The target is the bacterial acyl-coenzyme A thioesterase PaaI.

Target sequence: MMASSRANLEFLKRYFARDVFAESCGIELVEASNGTATAVVRIEERHLNGIGIVHGGLLFTLADMAFAAAAHTRGHVSVSVSSTISYIKAGRGKTLLAKAREIARNRRLATYAVDLVDETGEVIAAFQGLAYVKNDPLPDLGE

Starting nanobody, numbered sequentially along the chain: QVQLQESGGGLVQAGGSLRLSCAASGNTSSLYLMGWYRQAPGKEREFVAAIDRSGEEHYADSVKGRFTISRDNAKNTVYLQMNSLKPEDTAVYYCASTTFTYWGQGTQVTVSS

Modelled complex:
Amino acid sequence: MMASSRANLEFLKRYFARDVFAESCGIELVEASNGTATAVVRIEERHLNGIGIVHGGLLFTLADMAFAAAAHTRGHVSVSVSSTISYIKAGRGKTLLAKAREIARNRRLATYAVDLVDETGEVIAAFQGLAYVKNDPLPDLGE
Amino acid sequence: QVQLQESGGGLVQAGGSLRLSCAASGNTSSLYLMGWYRQAPGKEREFVAAIDRSGEEHYADSVKGRFTISRDNAKNTVYLQMNSLKPEDTAVYYCASTTFTYWGQGTQVTVSS
Repeated sequence: MMASSRANLEFLKRYFARDVFAESCGIELVEASNGTATAVVRIEERHLNGIGIVHGGLLFTLADMAFAAAAHTRGHVSVSVSSTISYIKAGRGKTLLAKAREIARNRRLATYAVDLVDETGEVIAAFQGLAYVKNDPLPDLGE
Repeated sequence: QVQLQESGGGLVQAGGSLRLSCAASGNTSSLYLMGWYRQAPGKEREFVAAIDRSGEEHYADSVKGRFTISRDNAKNTVYLQMNSLKPEDTAVYYCASTTFTYWGQGTQVTVSS
């Protein structure tokens, strides 16, 4: 159902718009439904480290956004418990994407894998996150 | 599920042009970045070009200035205009989507000298 998928993405875009850090990085959520999410960033000079490749902190933040969005597609407030990133290849792409998918969940814990790729499909990093699922449903954001 | 269908391949003389099309159907809401790869016999599949939903284009160095990627979001279709073709462009060309989860079956391009 198109409306259900769009409502999840549009709601989560509004919900995570309050994450000023991710916004300042230029990170955009472009897909979110049913335990999956995709976040994207266009790389600018300000995202590079001292040797001219994509900063590891930017990659972590991109993956963290996709992870958080995927966890929240299930309708409850979730918080990060732990996250690990492995940097596999130097980030030299112009557009980077992080795609999160749910590995498993129970009432209290949910775990996600996130692949980070560049515009050519090359995997540059791998991320895994563990979320604690709170009893609180996602809030009504109003207008 | 997304299905990708390529068309437009064929035989062309060196210096000639071809235009490939990739039509997407199914749940197309996941199609942020779409692109083209190619594979010549006995070689690894290599990136050719990609275009995102906003229209930003990316090209492999080997095709810059000769190939142009474009996108018609209303038709969920991506095009690859290939000009100044060389025999080394001979390959099966594949359409692929966001994080390269979905692939088409491929279309043959053969450039004769």

None of these binders has been made or assayed, and all structures and effects on binding are computed predictions.

## Position 56

Changing the binder's glutamate 56 to tyrosine, in CDR2, makes predicted binding stronger. Glu56 forms a salt bridge with the target's Arg42, whereas Tyr56 packs against that arginine, and the binder's His58 gains packing on target Thr95. Binder Asp52 already pairs with Arg42, so a ring may be more useful here than another carboxylate. This variant becomes the parent sequence.

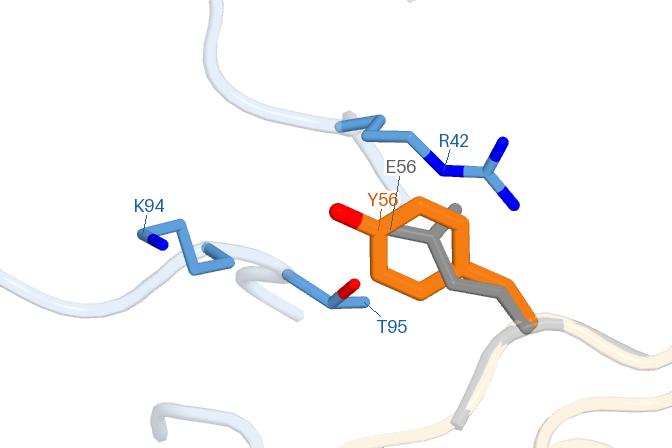
Glutamate 56 to tyrosine, with the old side chain gray, the new one orange and target Arg42, Lys94 and Thr95 blue. In every panel, a dashed line is a polar contact in that particular model; some don't hold up in repeat predictions, and the text doesn't count them.

## Position 99

With threonine 99 changed to valine in CDR3, the variant ranks higher and is carried forward. Thr99 hydrogen-bonds to target Lys99 and packs against it and Val117. Val99 keeps only the Val117 contact. The two side chains are nearly the same shape, which suggests that a methyl suits this greasy neighbor better than a hydroxyl does.

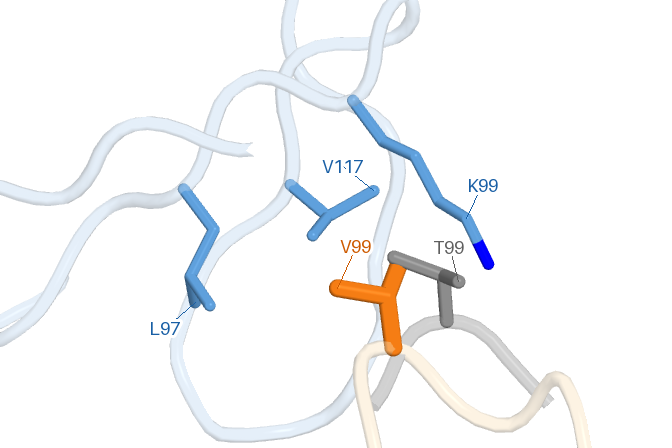
Threonine 99 to valine, near target Leu97, Lys99 and Val117.

## A ring at position 99

Valine 99 to tyrosine scores far below the parent sequence and is dropped. Tyr99 still meets target Val117, adds packing on Lys99 and Asp115, and hydrogen-bonds to their backbones. However, binder Tyr37 loses its packing on target Thr120, and binder Thr101 its hydrogen bond to Lys99. The large ring seems to make its contacts at the expense of others.

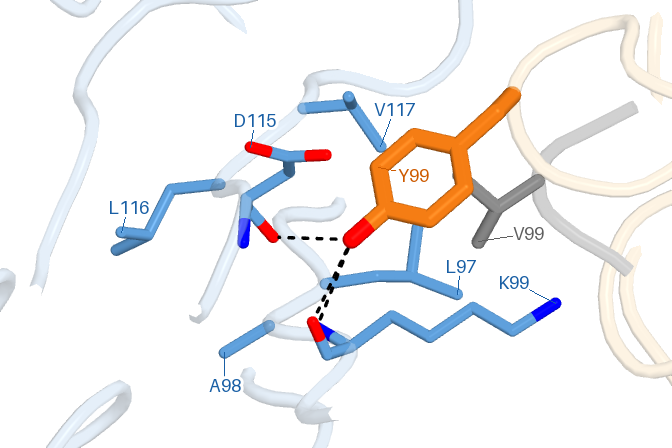
Valine 99 to tyrosine, among target residues including Lys99, Asp115 and Val117.

## Position 101

Threonine 101 to aspartate, in CDR3, leaves predicted affinity about the same. A salt bridge to target Lys99 replaces a hydrogen bond to it, and the added attraction may be offset by the cost of stripping water from the charges. The parent sequence keeps Thr101.

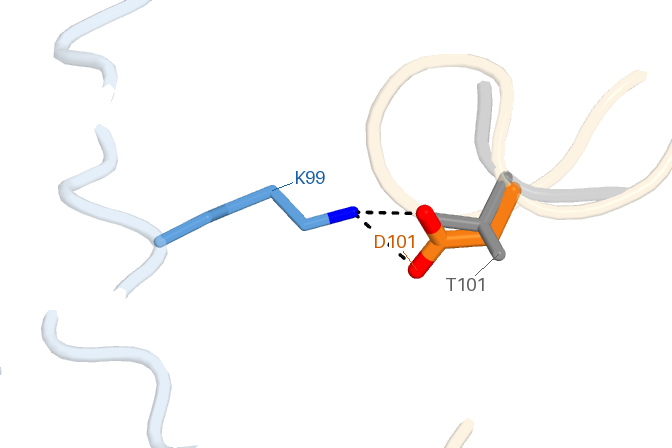
Threonine 101 to aspartate, beside target Lys99.

## Positions 30, 52 and 100

This variant combines serine 30 to phenylalanine, aspartate 52 to isoleucine and phenylalanine 100 to tyrosine. It ranks far lower and is discarded. In the parent sequence, Ser30 of CDR1 grazes target Glu31, Asp52 pairs with Arg42, and Phe100 lies against Thr120 and Gly121. The variant has no reliable modelled placement. Losing the salt bridge is a plausible cause, but the changes cannot be separated.

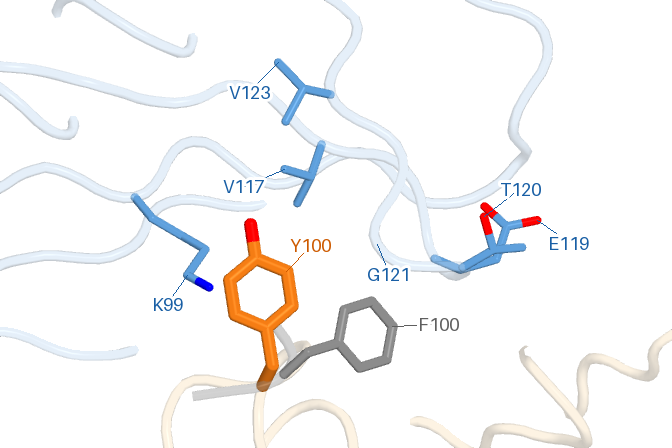
Phenylalanine 100 to tyrosine, near target Glu119, Thr120 and Gly121.

## Positions 33, 100 and 101

Leucine 33 to glycine, phenylalanine 100 to tryptophan and threonine 101 to isoleucine together give much weaker predicted binding, and none is kept. Glycine removes the CDR1 side chain that rests on target Glu119, tryptophan enlarges the ring facing Thr120 and Gly121, and isoleucine lacks the hydroxyl that bonds to Lys99. Any of these could matter, and the new pose is too uncertain to say which.

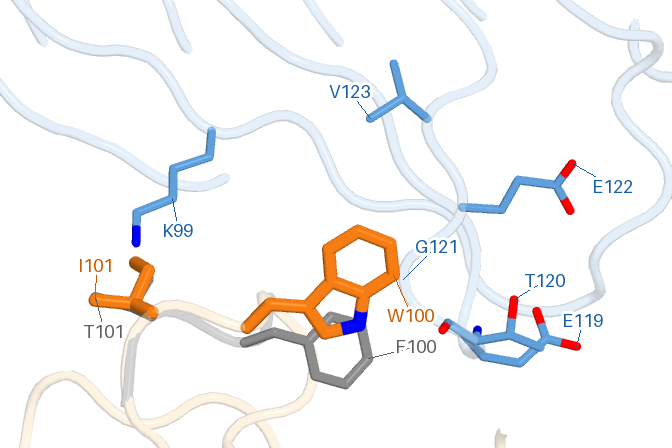
Phenylalanine 100 to tryptophan and threonine 101 to isoleucine, laid onto the parent pose near target Lys99, Thr120 and Gly121.

## Position 54

Predicted affinity is far lower when serine 54 is changed to methionine in CDR2, so the serine stays. Ser54 only brushes target Arg42 in the parent sequence, and Met54 makes no lasting contact with the target. So small a difference does not explain so large a loss.

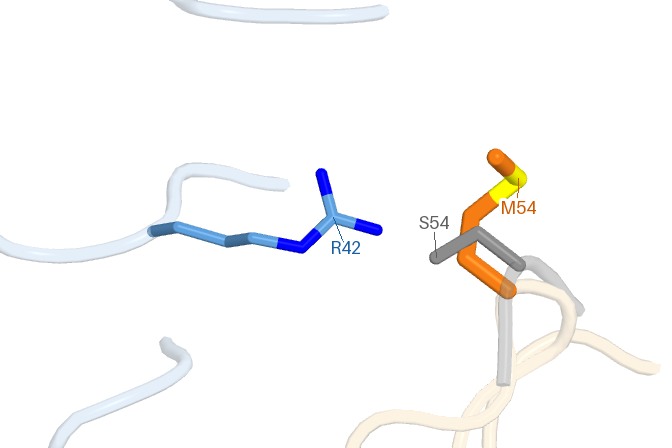
Serine 54 to methionine, near target Arg42.

## Position 50

Alanine 50 to glycine, also in CDR2, underperforms in silico and is set aside. The alanine lightly touches target Glu119, while glycine has no consistent contact. Removing the methyl may leave a small gap or loosen the binder's backbone.

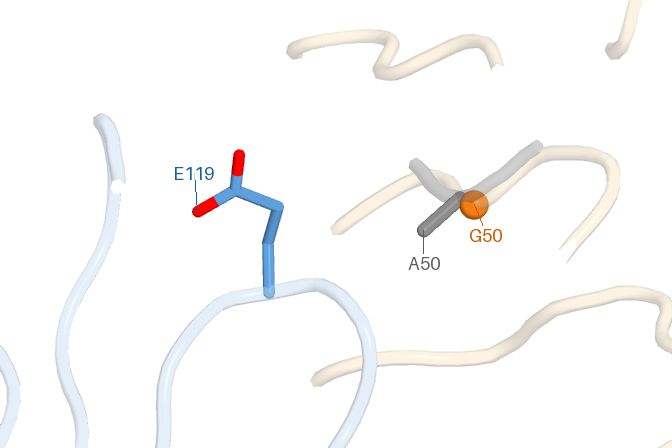
Alanine 50 to glycine, near target Glu119.

## Positions 32 and 101

Pairing tyrosine 32 to arginine with threonine 101 to valine yields a variant that scores far below the parent sequence, which stands. Tyr32 of CDR1 covers target Val30 and Val40, a nonpolar patch that would seem ill suited to a charge. Valine at 101 cannot keep the side-chain hydrogen bond to Lys99. No dependable pose emerges, and either change could be responsible.

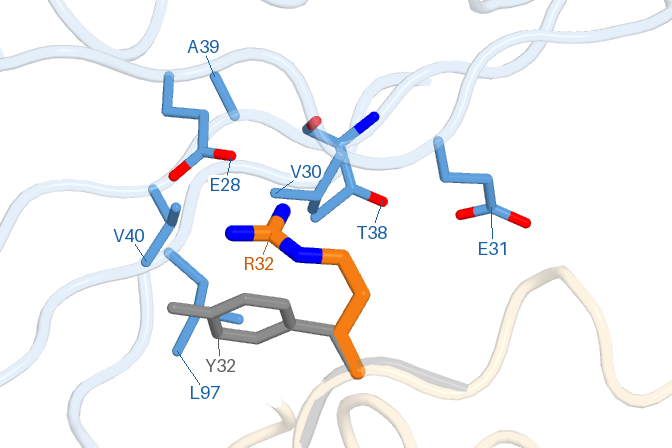
Tyrosine 32 to arginine, laid onto the parent pose near target Glu28, Val30 and Val40.

## Positions 58, 98 and 101

Histidine 58 to serine, threonine 98 to isoleucine and threonine 101 to aspartate jointly outperform the parent sequence in silico, and all are carried forward. In CDR2, His58 packs on target Lys94 and Glu119 and hydrogen-bonds to Thr95, whereas the smaller Ser58 both touches and hydrogen-bonds to Glu119. In CDR3, Thr98 scarcely reaches target Lys99, but Ile98 bonds to it through the backbone and lays its side chain on Leu97. Asp101 again forms a salt bridge with Lys99.

The binder also shifts. Its Tyr32 gains packing and a hydrogen bond with target Glu28, its Leu33 trades Glu119 for Leu97, and its framework Tyr37 lets go of Thr120. Better nonpolar cover of Leu97 may contribute. Asp101 made little difference alone, which points toward the other changes or the combination.

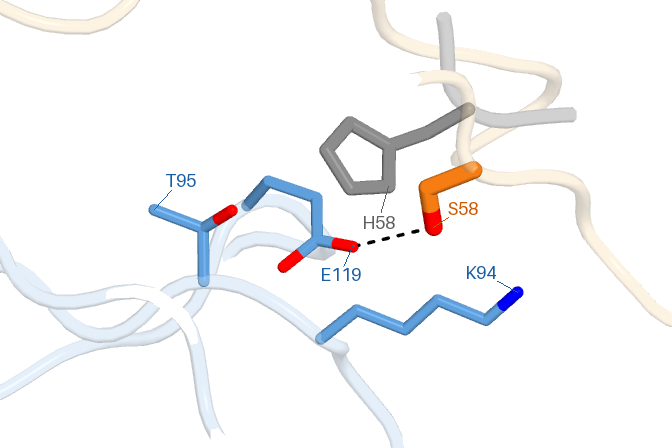
Histidine 58 to serine, beside target Lys94, Thr95 and Glu119.

## An aliphatic residue at position 56

Tyrosine 56 to leucine ranks about level with the parent sequence, which retains the tyrosine. Both side chains pack on target Arg42 and Lys94, and the backbone of binder Glu57 gains a hydrogen bond to Lys94. The position appears to need a sizeable nonpolar surface against these long side chains, whether aromatic or not.

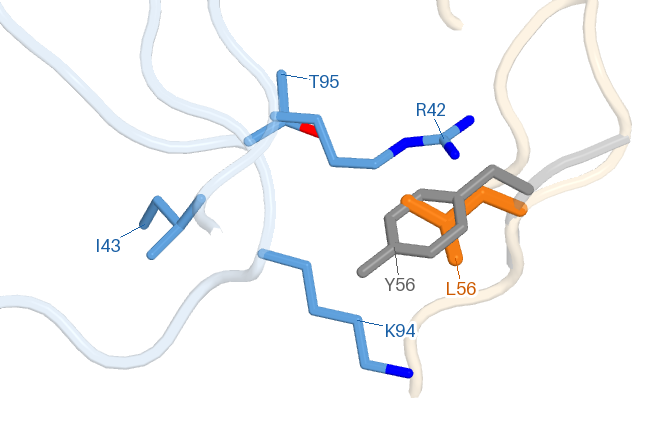
Tyrosine 56 to leucine, with target Arg42, Ile43, Lys94 and Thr95.

## Positions 32, 56 and 58

Predicted binding is much weaker with tyrosine 32 to glutamate, tyrosine 56 to valine and serine 58 to proline, and the set is rejected. Glutamate puts a negative charge where Tyr32 bonds to target Glu28 and covers Val30 and Val40. Valine has less reach toward Arg42 and Lys94, and proline lacks the hydroxyl that Ser58 offers Glu119. These are only possible causes, since the variant cannot be placed with confidence.

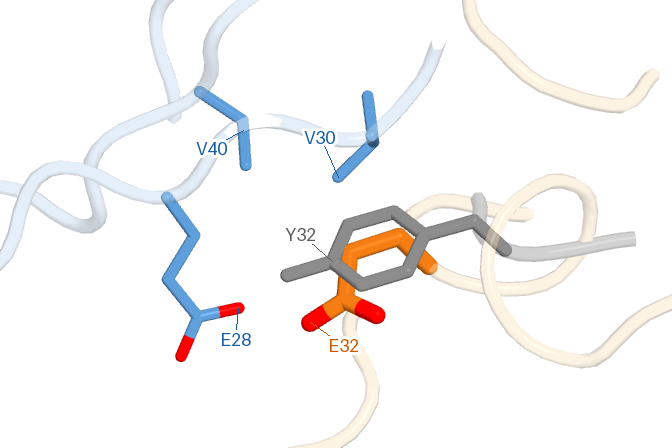
Tyrosine 32 to glutamate, near target Glu28, Val30 and Val40.

## Position 99 revisited

Valine 99 to phenylalanine ranks far lower, so the valine remains. In the current parent sequence, Val99 sits against target Val30 and Thr38, with a backbone hydrogen bond to Lys99. Phe99 instead lies on Leu97, Ala98, Lys99, Asp115 and Val117, and the binder moves. Its Tyr32 loses Glu28 and its Tyr56 loses Lys94, while Tyr32, Leu33 and Phe100 pick up target Leu97, Glu119 and Gly121, respectively. Both tyrosine and phenylalanine fare poorly here, which suggests that bulk is the problem.

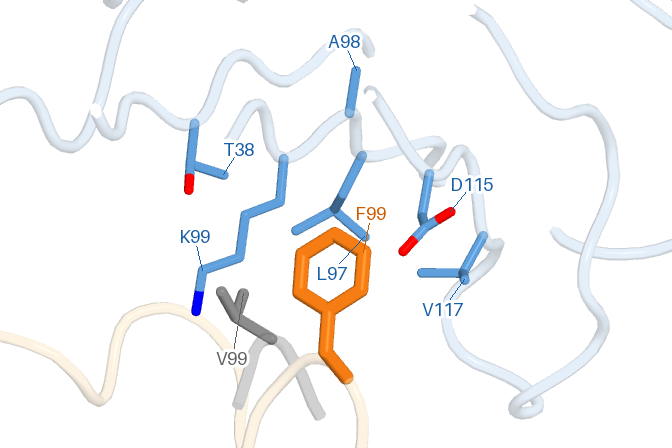
Valine 99 to phenylalanine, with the parent binder laid onto the new pose near target Thr38, Leu97, Lys99 and Val117.

## Positions 33, 58 and 99

A variant with leucine 33 to valine, serine 58 to phenylalanine and valine 99 to glutamate has far lower predicted affinity and is not kept. Val33 retains target Leu97 but loses Thr95. Phe58 packs on Lys94, Thr95 and Glu119 without the serine's hydrogen bond. Glu99 rests on Leu97, giving up Val30, Thr38 and the backbone bond to Lys99.

Elsewhere, binder Tyr32 loses Glu28, Tyr37 moves its hydrogen bond from the backbone of target Glu119 to that of Thr120, and Ile98 gains contact with Thr120. A charge beside nonpolar Leu97 may be costly, though its effect is not isolated.

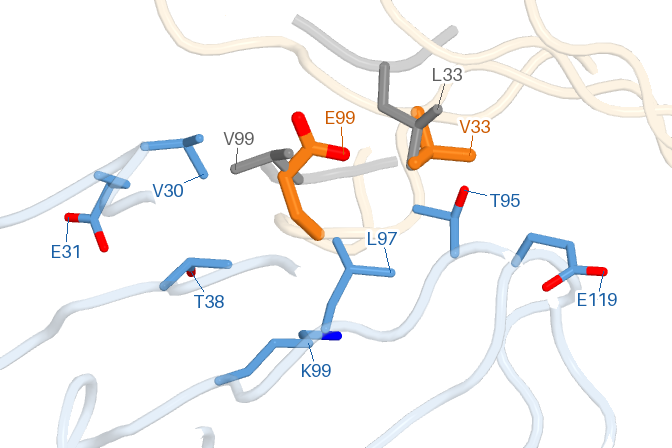
Valine 99 to glutamate and leucine 33 to valine, near target Val30, Thr38, Thr95, Leu97 and Lys99.

## Positions 28 and 57

Threonine 28 to lysine in CDR1, together with glutamate 57 to threonine in CDR2, scores above the parent sequence and is adopted. Neither residue at 28 holds a contact with the target, and both at 57 only skim Lys94. Nearby, binder Ser29 gains a hydrogen bond to the backbone of target Val30 and packs on Glu31. The benefit may be indirect, through loop shape or a more positive binder facing the target's glutamates.

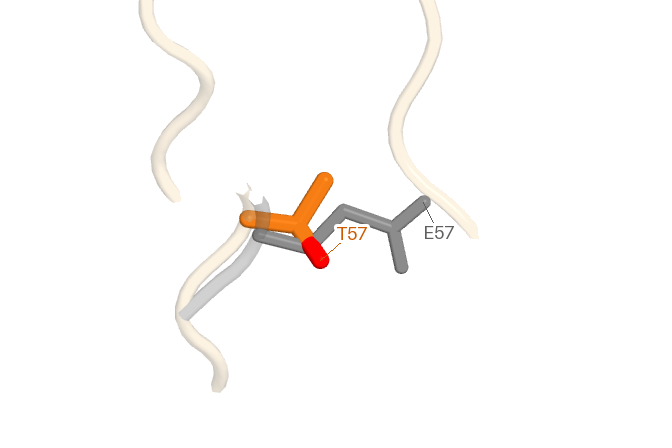
Glutamate 57 to threonine, with no target residue close enough to be drawn.

## The resulting design

This last variant is the best overall. It ranks far above the starting nanobody and has a confidently predicted interface. Its new residues are Lys28, Tyr56, Thr57, Ser58, Ile98, Val99 and Asp101.

Final sequence: QVQLQESGGGLVQAGGSLRLSCAASGNKSSLYLMGWYRQAPGKEREFVAAIDRSGYTSYADSVKGRFTISRDNAKNTVYLQMNSLKPEDTAVYYCASIVFDYWGQGTQVTVSS

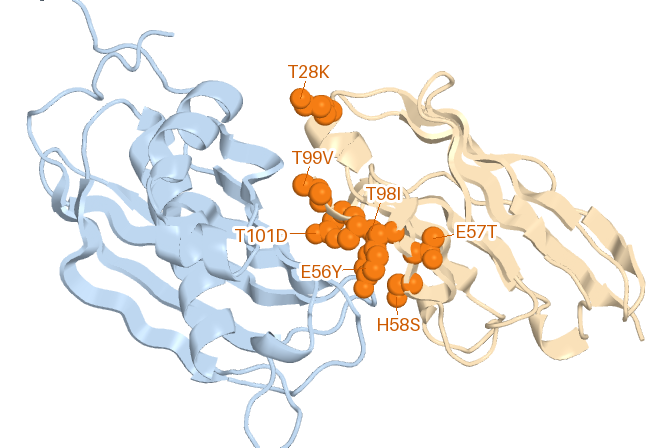
The final complex, with the target pale blue, the binder pale orange and side chains that differ from the start as orange spheres.

## What the target asks of a binder

The predictions favor nonpolar cover of the target's exposed strands, with polar partners for the surrounding charges. Binder Tyr32 covers Val30 and Val40 while bonding to Glu28, which also pairs with binder Arg53. Leu33 and Ile98 cover target Leu97. Position 99 does best with a small, branched, nonpolar side chain against Val30 and Thr38, and both it and Ile98 bond to target Lys99 through the backbone.

Target Arg42 takes a carboxylate from Asp52, a hydrogen bond from Ser54 and packing from tyrosine or leucine at 56. Target Glu119 is met by the small Ala50 and Ser58 and by framework Tyr37 and Phe47. Aspartate at 101 complements target Lys99, although threonine did about as well when compared directly.

The clearest things to avoid are an aromatic ring at 99, methionine at 54 and glycine at 50. The predictions also disfavor charges at 32 or 99, removal of Asp52, a smaller residue at 33 and a larger ring at 100, but those changes were seen only in combinations, so the evidence against each is weaker.